The target was a PIN domain-containing protein from Burkholderiaceae. Its binding site was a largely helical surface, bordered by loops, that mixed leucines with polar and charged side chains.

Target sequence: MNAKKIFFDTNTLLYLLSSDTKKADWVTKNLQQSNVISVQVLNEFTSASIRKIKISNSELDEFLDLFTSTFNVRSLDIDTFETGLMVSRRYGYHHYDSMIIAAALQAGCEKLYSEDMQHRQVIDKRLQIVNPFL

Starting nanobody: EVQLVESGGGVVQPGGSLRLSCAASGFTVSEYPMYWYRQAAGIERELIASIYVNGGTNYVDSVKGRFTISRDNSENTMYLQMNSLRAEDTGLYYCATISVGEIGSRTVWGQGTLVTVSS

The two are predicted to dock like this:
């Protein structure tokens, strides 16, 4: 397999639910099987969908089916948690952002797409955080 | 006005083959991910095959090696080649895509085409 692995942060996927049609269109076109998310991304997407956007259960289920069939979904374990603590302490990210980064590192991703983290920051000499909209 | 129209369903014996078509209008099939779902009587729709913009594909285990999703950009059409059909493949087959709109994105469905596998 020659596909580069890209991890998607929750904020990138939430554009599918927004009025920003240009960013939503970009996300739709970039749903690819080589891309990775974690259970944390699914949890955050679900929480935001219910509490902030208030989509129906049926609509939520349709998006979750698409995500779980499209992405490699990583479980979170104690090793993820320990890696996230190292990331937080070394790079200064908040805890939940550090857990996202930890999952991306453990999946062997080359890039992490996020709008809310520092664009072009390289983590552990092998994961680059990228804002895909810059 | 994204529209999807399925065709190619019918009655076939176990071990037989069918090719389903999904004709698209209102968008270019190569620019969006597209999906095949099936629905057996009394069961929720099941995603069975996906084709992505980069050409990658995904299948549920029950159809791997028997079904092939593809698309033809010149005809703006997606296909599902179904080989080695089994009785449990019987159901309504839908194609789907994501339509991006000002109030959020939505799944758009075709009307479905019936596949019946019986001896």
């Amino acid at each position: 397999m020659n596909a580069k692995k890209i991890f998607f942060d929750t904020n990138t996927l939430l554009y599918l639910l927004s009025s920003d049609t240009k960013k939503a269109d970009w996300v739709t076109k970039n749903l690819q099987q080589s891309n990775v998310i974690s259970v944390q991304v699914l949890n955050e997407f679900t929480s935001a969908s219910i509490r902030k956007i208030k989509i129906s259960n049926s609509e939520l289920d349709e998006f979750l089916d698409l995500f779980t069939s499209t992405f490699n979904v990583r479980s979170l374990d104690i090793d993820t948690f320990e890696t996230g603590l190292m990331v937080s302490r070394r790079y200064g990210y908040h805890h939940y952002d550090s857990m996202i980064i930890a999952a991306a590192l453990q999946a062997g991703c080359e890039k992490l797409y996020s709008e809310d983290m520092q664009h072009r920051q390289v983590i552990d000499k092998r994961l680059q955080i990228v804002n895909p909209f810059l | 006005e994204v529209q999807l129209v399925e065709s190619g369903g019918g009655v076939v014996q176990p071990g037989g083959s069918l090719r389903l078509s999904c004709a698209a209008s209102g968008f270019t099939v190569s620019e969006y991910p597209m999906y095949w779902y099936r629905q057996a009587a009394g069961i929720e729709r099941e995603l069975i095959a996906s084709i992505y913009v980069n050409g990658g594909t995904n299948y549920v285990d029950s159809v791997k090696g028997r079904f092939t999703i593809s698309r033809d950009n010149s005809e703006n059409t997606m296909y599902l080649q179904m080989n080695s059909l089994r009785a449990e493949d019987t159901g309504l087959y839908y194609c789907a895509t994501i339509s991006v709109g000002e109030i959020g994105s939505r799944t758009v469905w075709g009307q479905g085409t019936l596949v019946t596998v019986s001896s």

Numbering runs sequentially along each chain, without an antibody scheme. All structures and outcomes here were computed, not measured.

Initially, the binder's CDR1 placed Tyr32, Pro33 and Tyr35 against the target's helices. CDR2 lay around target Gln32, Gln33 and Thr70, while CDR3 reached target Leu16, Ala24 and Leu66. Every substitution below was in the binder, and the running best changed only where stated.

## Candidate 1: positions 32 and 35

Versus the running best, here the starting design, Tyr32 to Asp with Tyr35 to Arg was predicted to bind far worse. Tyr32 had hydrogen-bonded to target Asp25 and lain against Thr28 and Lys29, while Tyr35 had covered target Leu66. No reliable complex emerged, plausibly because one new charge faced an acid and the other a hydrocarbon.

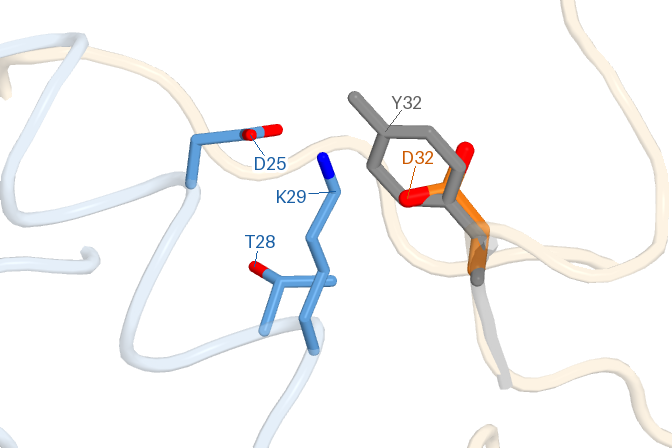
Tyr32 to Asp, overlaid on the earlier pose, with the old side chain gray, the new one orange, and target Asp25, Thr28 and Lys29 blue. Only one of the repeated predictions is pictured each time, with dashes for its possible hydrogen bonds; the text counts only contacts that most of the models share.

## Candidate 2: positions 52 and 103

Carrying Tyr52 to Phe and Ile103 to Glu, the binder was expected to bind better, and it became the running best. Without the hydroxyl, residue 52 lost a hydrogen bond to the target's Ser69 backbone, but retained Gln32, Gln33 and Thr70 and added Leu31. Ile103 had grazed target Leu17, whereas Glu103 found no lasting partner, and binder Asn54 loosened from target Gln32. A better-seated ring may explain the gain, although neither substitution was tested alone.

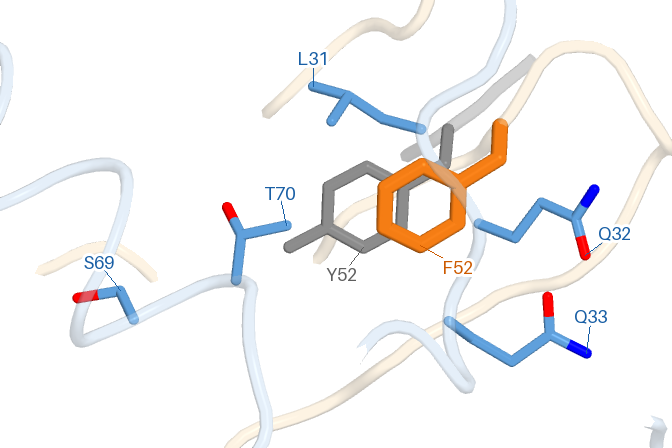
Tyr52 to Phe beside target Leu31, Gln32, Gln33, Ser69 and Thr70.

## Candidate 3: positions 31 and 33

Glu31 to Ala with Pro33 to Leu, compared with the running best, was predicted to roughly preserve affinity. Residue 31 skimmed target Lys29 either way, while residue 33 exchanged target Thr28 for Leu66. Binder Trp109 gained target Glu62, but binder Tyr32 lost its hold on target Asp25 and Lys29. Gains and losses apparently cancelled.

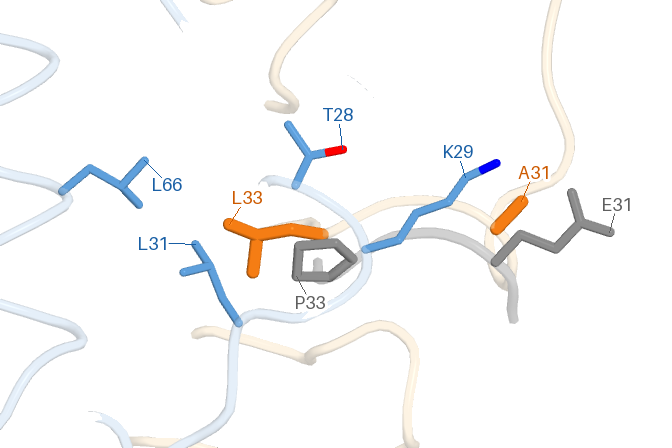
Pro33 to Leu and Glu31 to Ala near target Thr28, Lys29, Leu31 and Leu66.

## Candidate 4: positions 52 and 100

In the presence of Phe52 to Met and Val100 to Glu, modelled binding appeared greatly diminished. The complex could not be placed reliably. Methionine replaced a flat ring with a flexible chain, and since Val100 had nestled against target Thr21, Ala24 and Asp25, glutamate there risked repulsion from the aspartate.

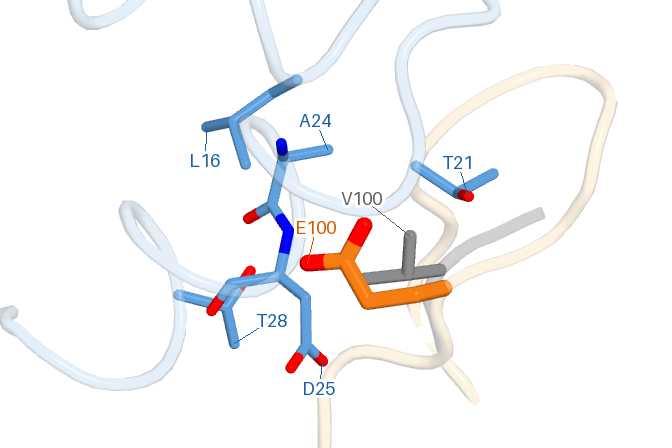
Val100 to Glu, superimposed on the earlier pose, near target Thr21, Ala24 and Asp25.

## Candidate 5: positions 53 and 102

Versus the running best, Val53 to Thr with Glu102 to Pro was computed to bind worse. Thr53 kept valine's contact with target Lys29 and added a hydrogen bond to its backbone, and binder Asn54 regained target Gln32. However, Pro102 only brushed target Ser19 and Thr21, whereas Glu102 had rested against the latter. That loss, or a stiffened loop, may have outweighed the new bond.

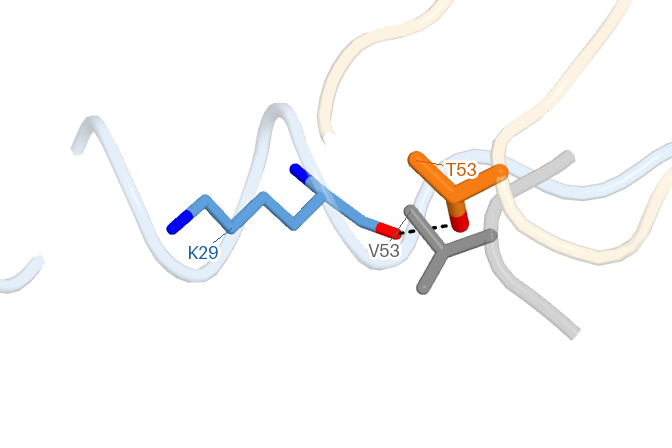
Val53 to Thr beside target Lys29.

## Candidate 6: positions 54 and 104

Carrying Asn54 to His and Gly104 to Tyr, the binder was predicted to bind far worse than the running best. Asn54 had lightly met target Gln32 and Gln33, and Gly104 had skirted target Leu16, Leu17 and Ser18. The larger rings may have lacked room, though no dependable structure showed this.

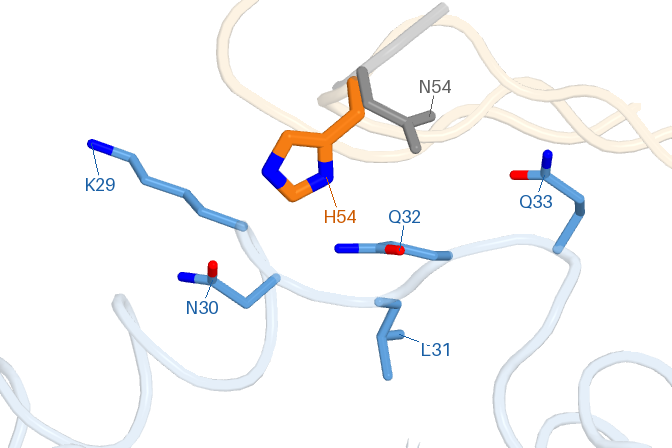
Asn54 to His, overlaid on the earlier pose, near target Lys29 through Gln33.

## Candidate 7: positions 53 and 54

Val53 to Thr with Asn54 to Asp was predicted to reduce affinity sharply. Both positions had faced the target's Lys29 to Gln33 stretch, and their new arrangement was uncertain. Because Thr53 had allowed a defined complex in candidate 5, suspicion fell on aspartate, which adds charge and removes a hydrogen-bond donor.

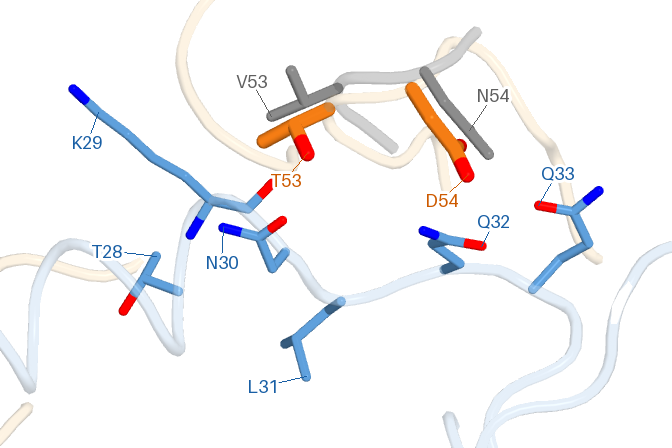
Val53 to Thr and Asn54 to Asp, set on the earlier pose, near target Thr28 through Gln33.

## Candidate 8: positions 100 and 106

With Val100 to Asn and Arg106 to Lys, computed binding appeared much weaker. No clear binding mode remained. Arg106 had lacked a stable target partner, so the likelier cause was a polar amide replacing valine's nonpolar surface against target Thr21, Ala24 and Asp25.

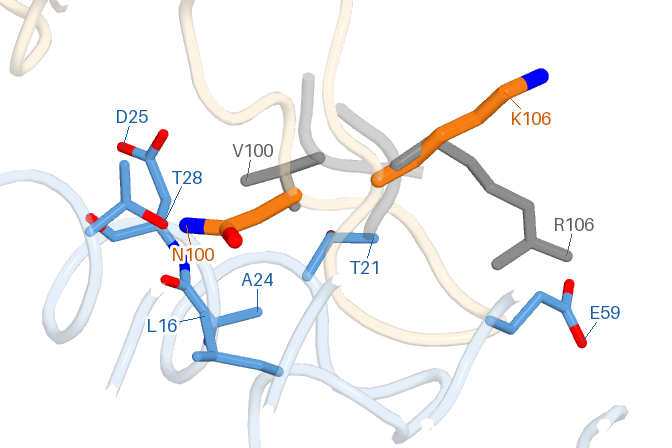
Val100 to Asn and Arg106 to Lys, overlaid on the earlier pose, with target Thr21, Ala24, Asp25 and Glu59.

## Candidate 9: positions 104 and 107

Versus the running best, Gly104 to Leu with Thr107 to Ala was expected to bind far worse. Leu104 pressed against target Leu17, and Ala107, like threonine, scarcely reached target Glu62. Binder Glu102 lost target Thr21, while binder Asn54, Thr57 and Trp109 gained contacts. These changes did not explain so large a decline.

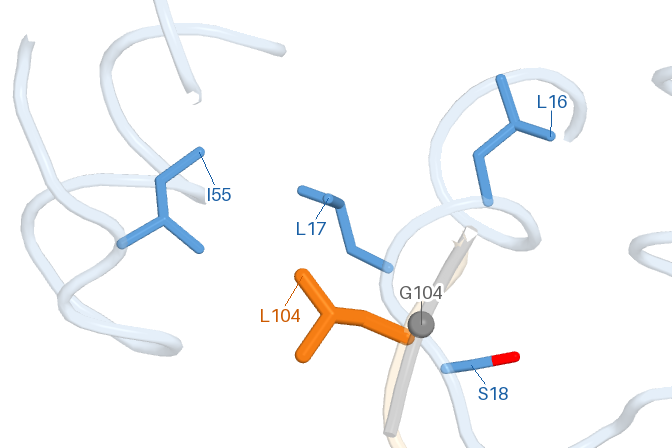
Gly104 to Leu beside target Leu16, Leu17, Ser18 and Ile55.

## Candidate 10: positions 54 and 104

Carrying Asn54 to Asp and Gly104 to Tyr, the binder was modelled as binding far worse than the running best. Light contacts near target Gln32 and Leu17 gave way to an unresolved interface. Each substitution had already appeared in an unfavorable pair, so either could have been responsible. Glycine may have permitted a loop shape that larger residues resist.

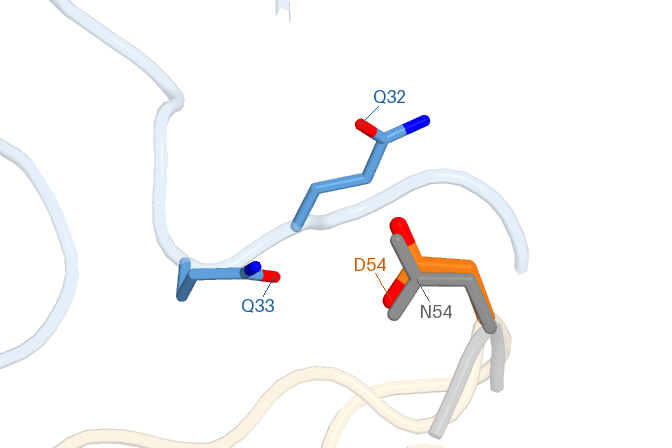
Asn54 to Asp, superimposed on the earlier pose, beside target Gln32 and Gln33.

## Candidate 11: positions 58 and 100

Asn58 to Arg with Val100 to Pro was predicted to reduce affinity greatly. Asn58 had sat loosely by target Gln33, Ser69 and Thr70, and no trustworthy structure located its replacement. Arginine may have fitted poorly, or proline may have distorted the loop where valine had met target Ala24.

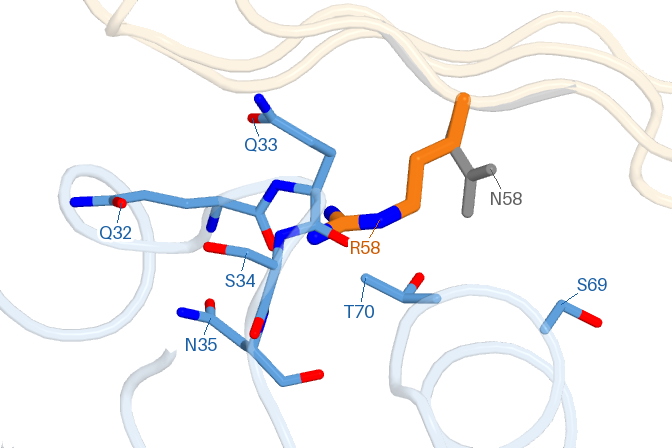
Asn58 to Arg, set on the earlier pose, near target Gln33, Ser69 and Thr70.

## Candidate 12: positions 58 and 107

In the presence of Asn58 to Leu and Thr107 to Ile, predicted binding appeared greatly enhanced, and this candidate became the running best. Both original residues had made only glancing contact. Leu58 now lay against target Gln33 and Thr70, and Ile107 against target Glu62, Phe63 and Leu66. The binder's framework joined in, Leu47 meeting target Thr70 and Trp109 meeting target Glu62, although binder Phe52 relinquished target Thr70. Burial of more nonpolar surface probably drove the gain, but the two contributions could not be separated.

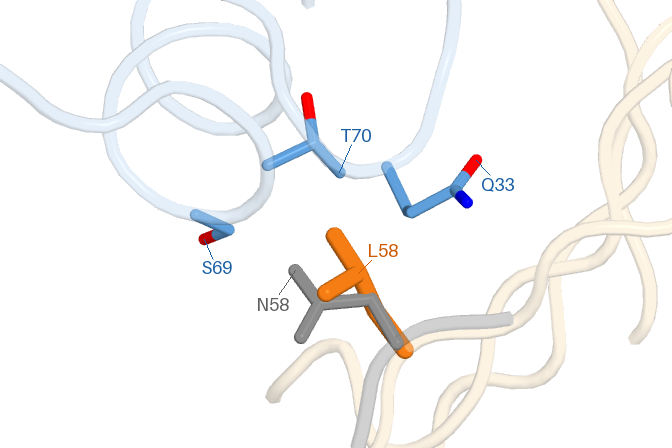
Asn58 to Leu beside target Gln33, Ser69 and Thr70.

## Candidate 13: positions 50 and 52

Versus the new running best, Ser50 to Thr with Phe52 to Pro was computed to bind far worse. Residue 50 lost its faint contact with target Thr70. Phe52 had covered target Leu31, Gln32 and Gln33, whereas proline merely grazed Leu31 and Gln32. Binder Leu47 and Asn54 also lost contacts, suggesting that the disturbance spread.

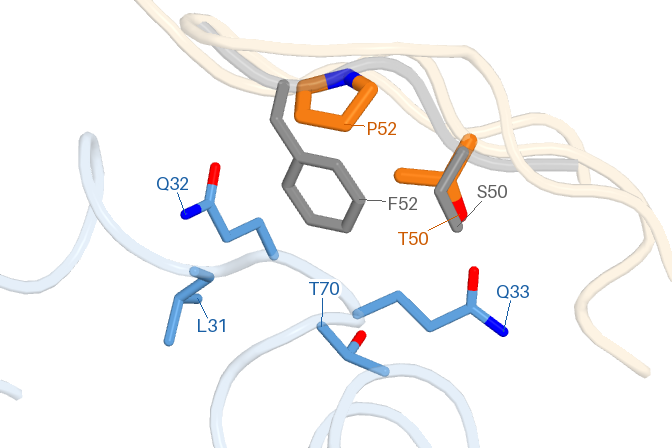
Phe52 to Pro and Ser50 to Thr near target Leu31, Gln32, Gln33 and Thr70.

## Candidate 14: positions 106 and 107

Carrying Arg106 to Tyr and Ile107 to Leu, the binder was expected to bind far worse than the running best. Residue 106 stayed marginal to target Phe63, but Leu107 lost target Phe63 and Leu66 and hardly reached Glu62. Binder Leu47, Asn54 and Leu58 lost contacts too. Since leucine and isoleucine are isomers, the position of the branch may have mattered.

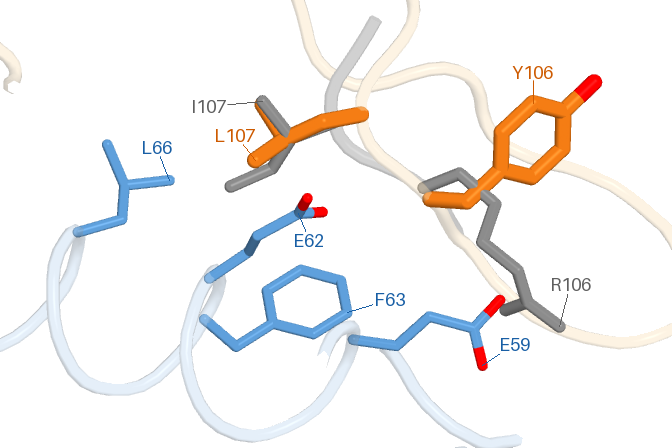
Ile107 to Leu and Arg106 to Tyr near target Glu59, Glu62, Phe63 and Leu66.

## Candidate 15: positions 52 and 106

Phe52 to Leu with Arg106 to Asn, compared with the running best, was predicted to reduce affinity steeply. The binder's placement became uncertain. Arg106 had only brushed target Phe63, making loss of the aromatic face over target Leu31 to Gln33 the more plausible cause.

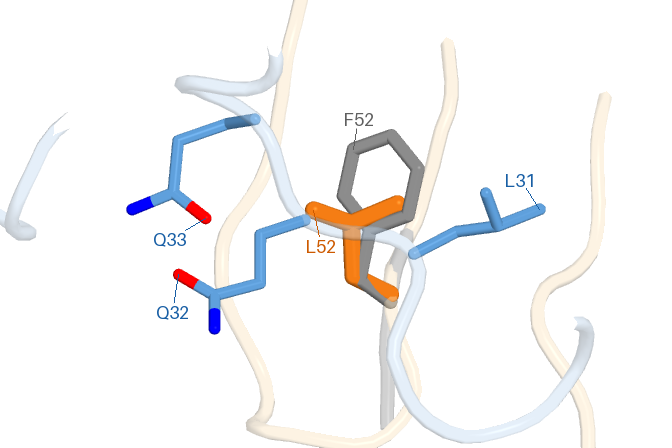
Phe52 to Leu, overlaid on the earlier pose, beside target Leu31, Gln32 and Gln33.

## Candidate 16: positions 54 and 107

With Asn54 to His and Ile107 to Val, modelled binding appeared severely diminished. No convincing complex formed. In the running best, Asn54 hydrogen-bonded to target Gln33, a geometry histidine might not reproduce, and the shorter valine may have fallen short of target Phe63 and Leu66.

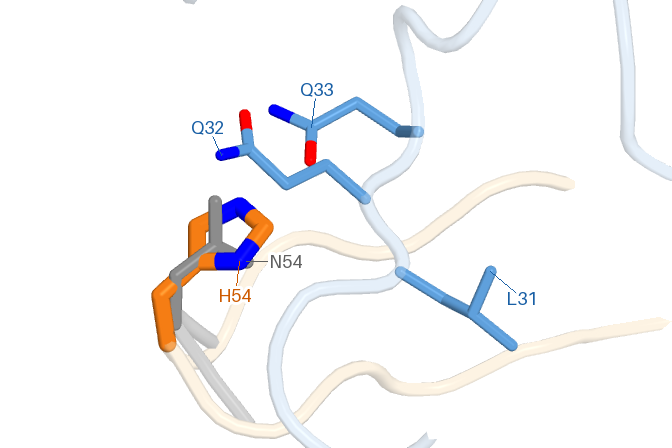
Asn54 to His, superimposed on the earlier pose, beside target Leu31, Gln32 and Gln33.

## The resulting interface

Candidate 12 was the overall best, predicted to bind far better than the start. It carried Tyr52 to Phe, Asn58 to Leu, Ile103 to Glu and Thr107 to Ile.

Final sequence: EVQLVESGGGVVQPGGSLRLSCAASGFTVSEYPMYWYRQAAGIERELIASIFVNGGTLYVDSVKGRFTISRDNSENTMYLQMNSLRAEDTGLYYCATISVGEEGSRIVWGQGTLVTVSS

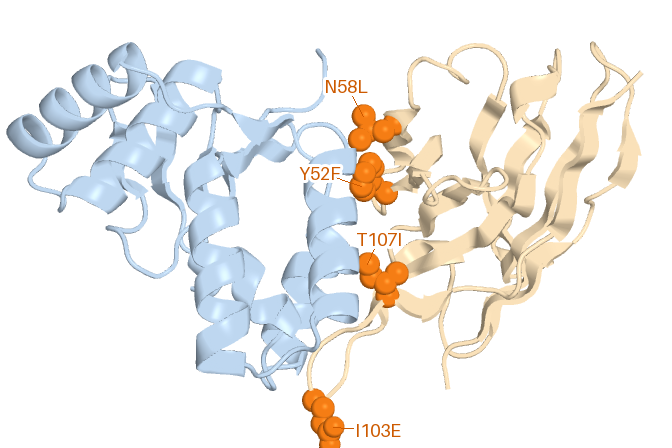
The final complex, with the target pale blue, the binder pale orange and the substituted side chains as orange spheres.

The predictions favored closely fitted nonpolar side chains on the binder: phenylalanine at 52 over target Leu31 to Gln33, leucine at 58 against target Gln33 and Thr70, valine at 100 beside target Ala24, and isoleucine at 107 against target Phe63 and Leu66. Binder Tyr32, Tyr35 and Ile98 covered more of the helices, while Tyr32, Asn54 and Ser105 supplied hydrogen bonds to target Asp25, Gln33 and the Leu16 backbone, respectively.

With the caution that every substitution came paired, the predictions argued against acids facing target Asp25, nonaromatic residues at binder position 52, polar residues or proline at 100, bulk at 104, and histidine or aspartate at 54. At 107 they favored isoleucine even over leucine and valine, suggesting that shape mattered alongside hydrophobicity.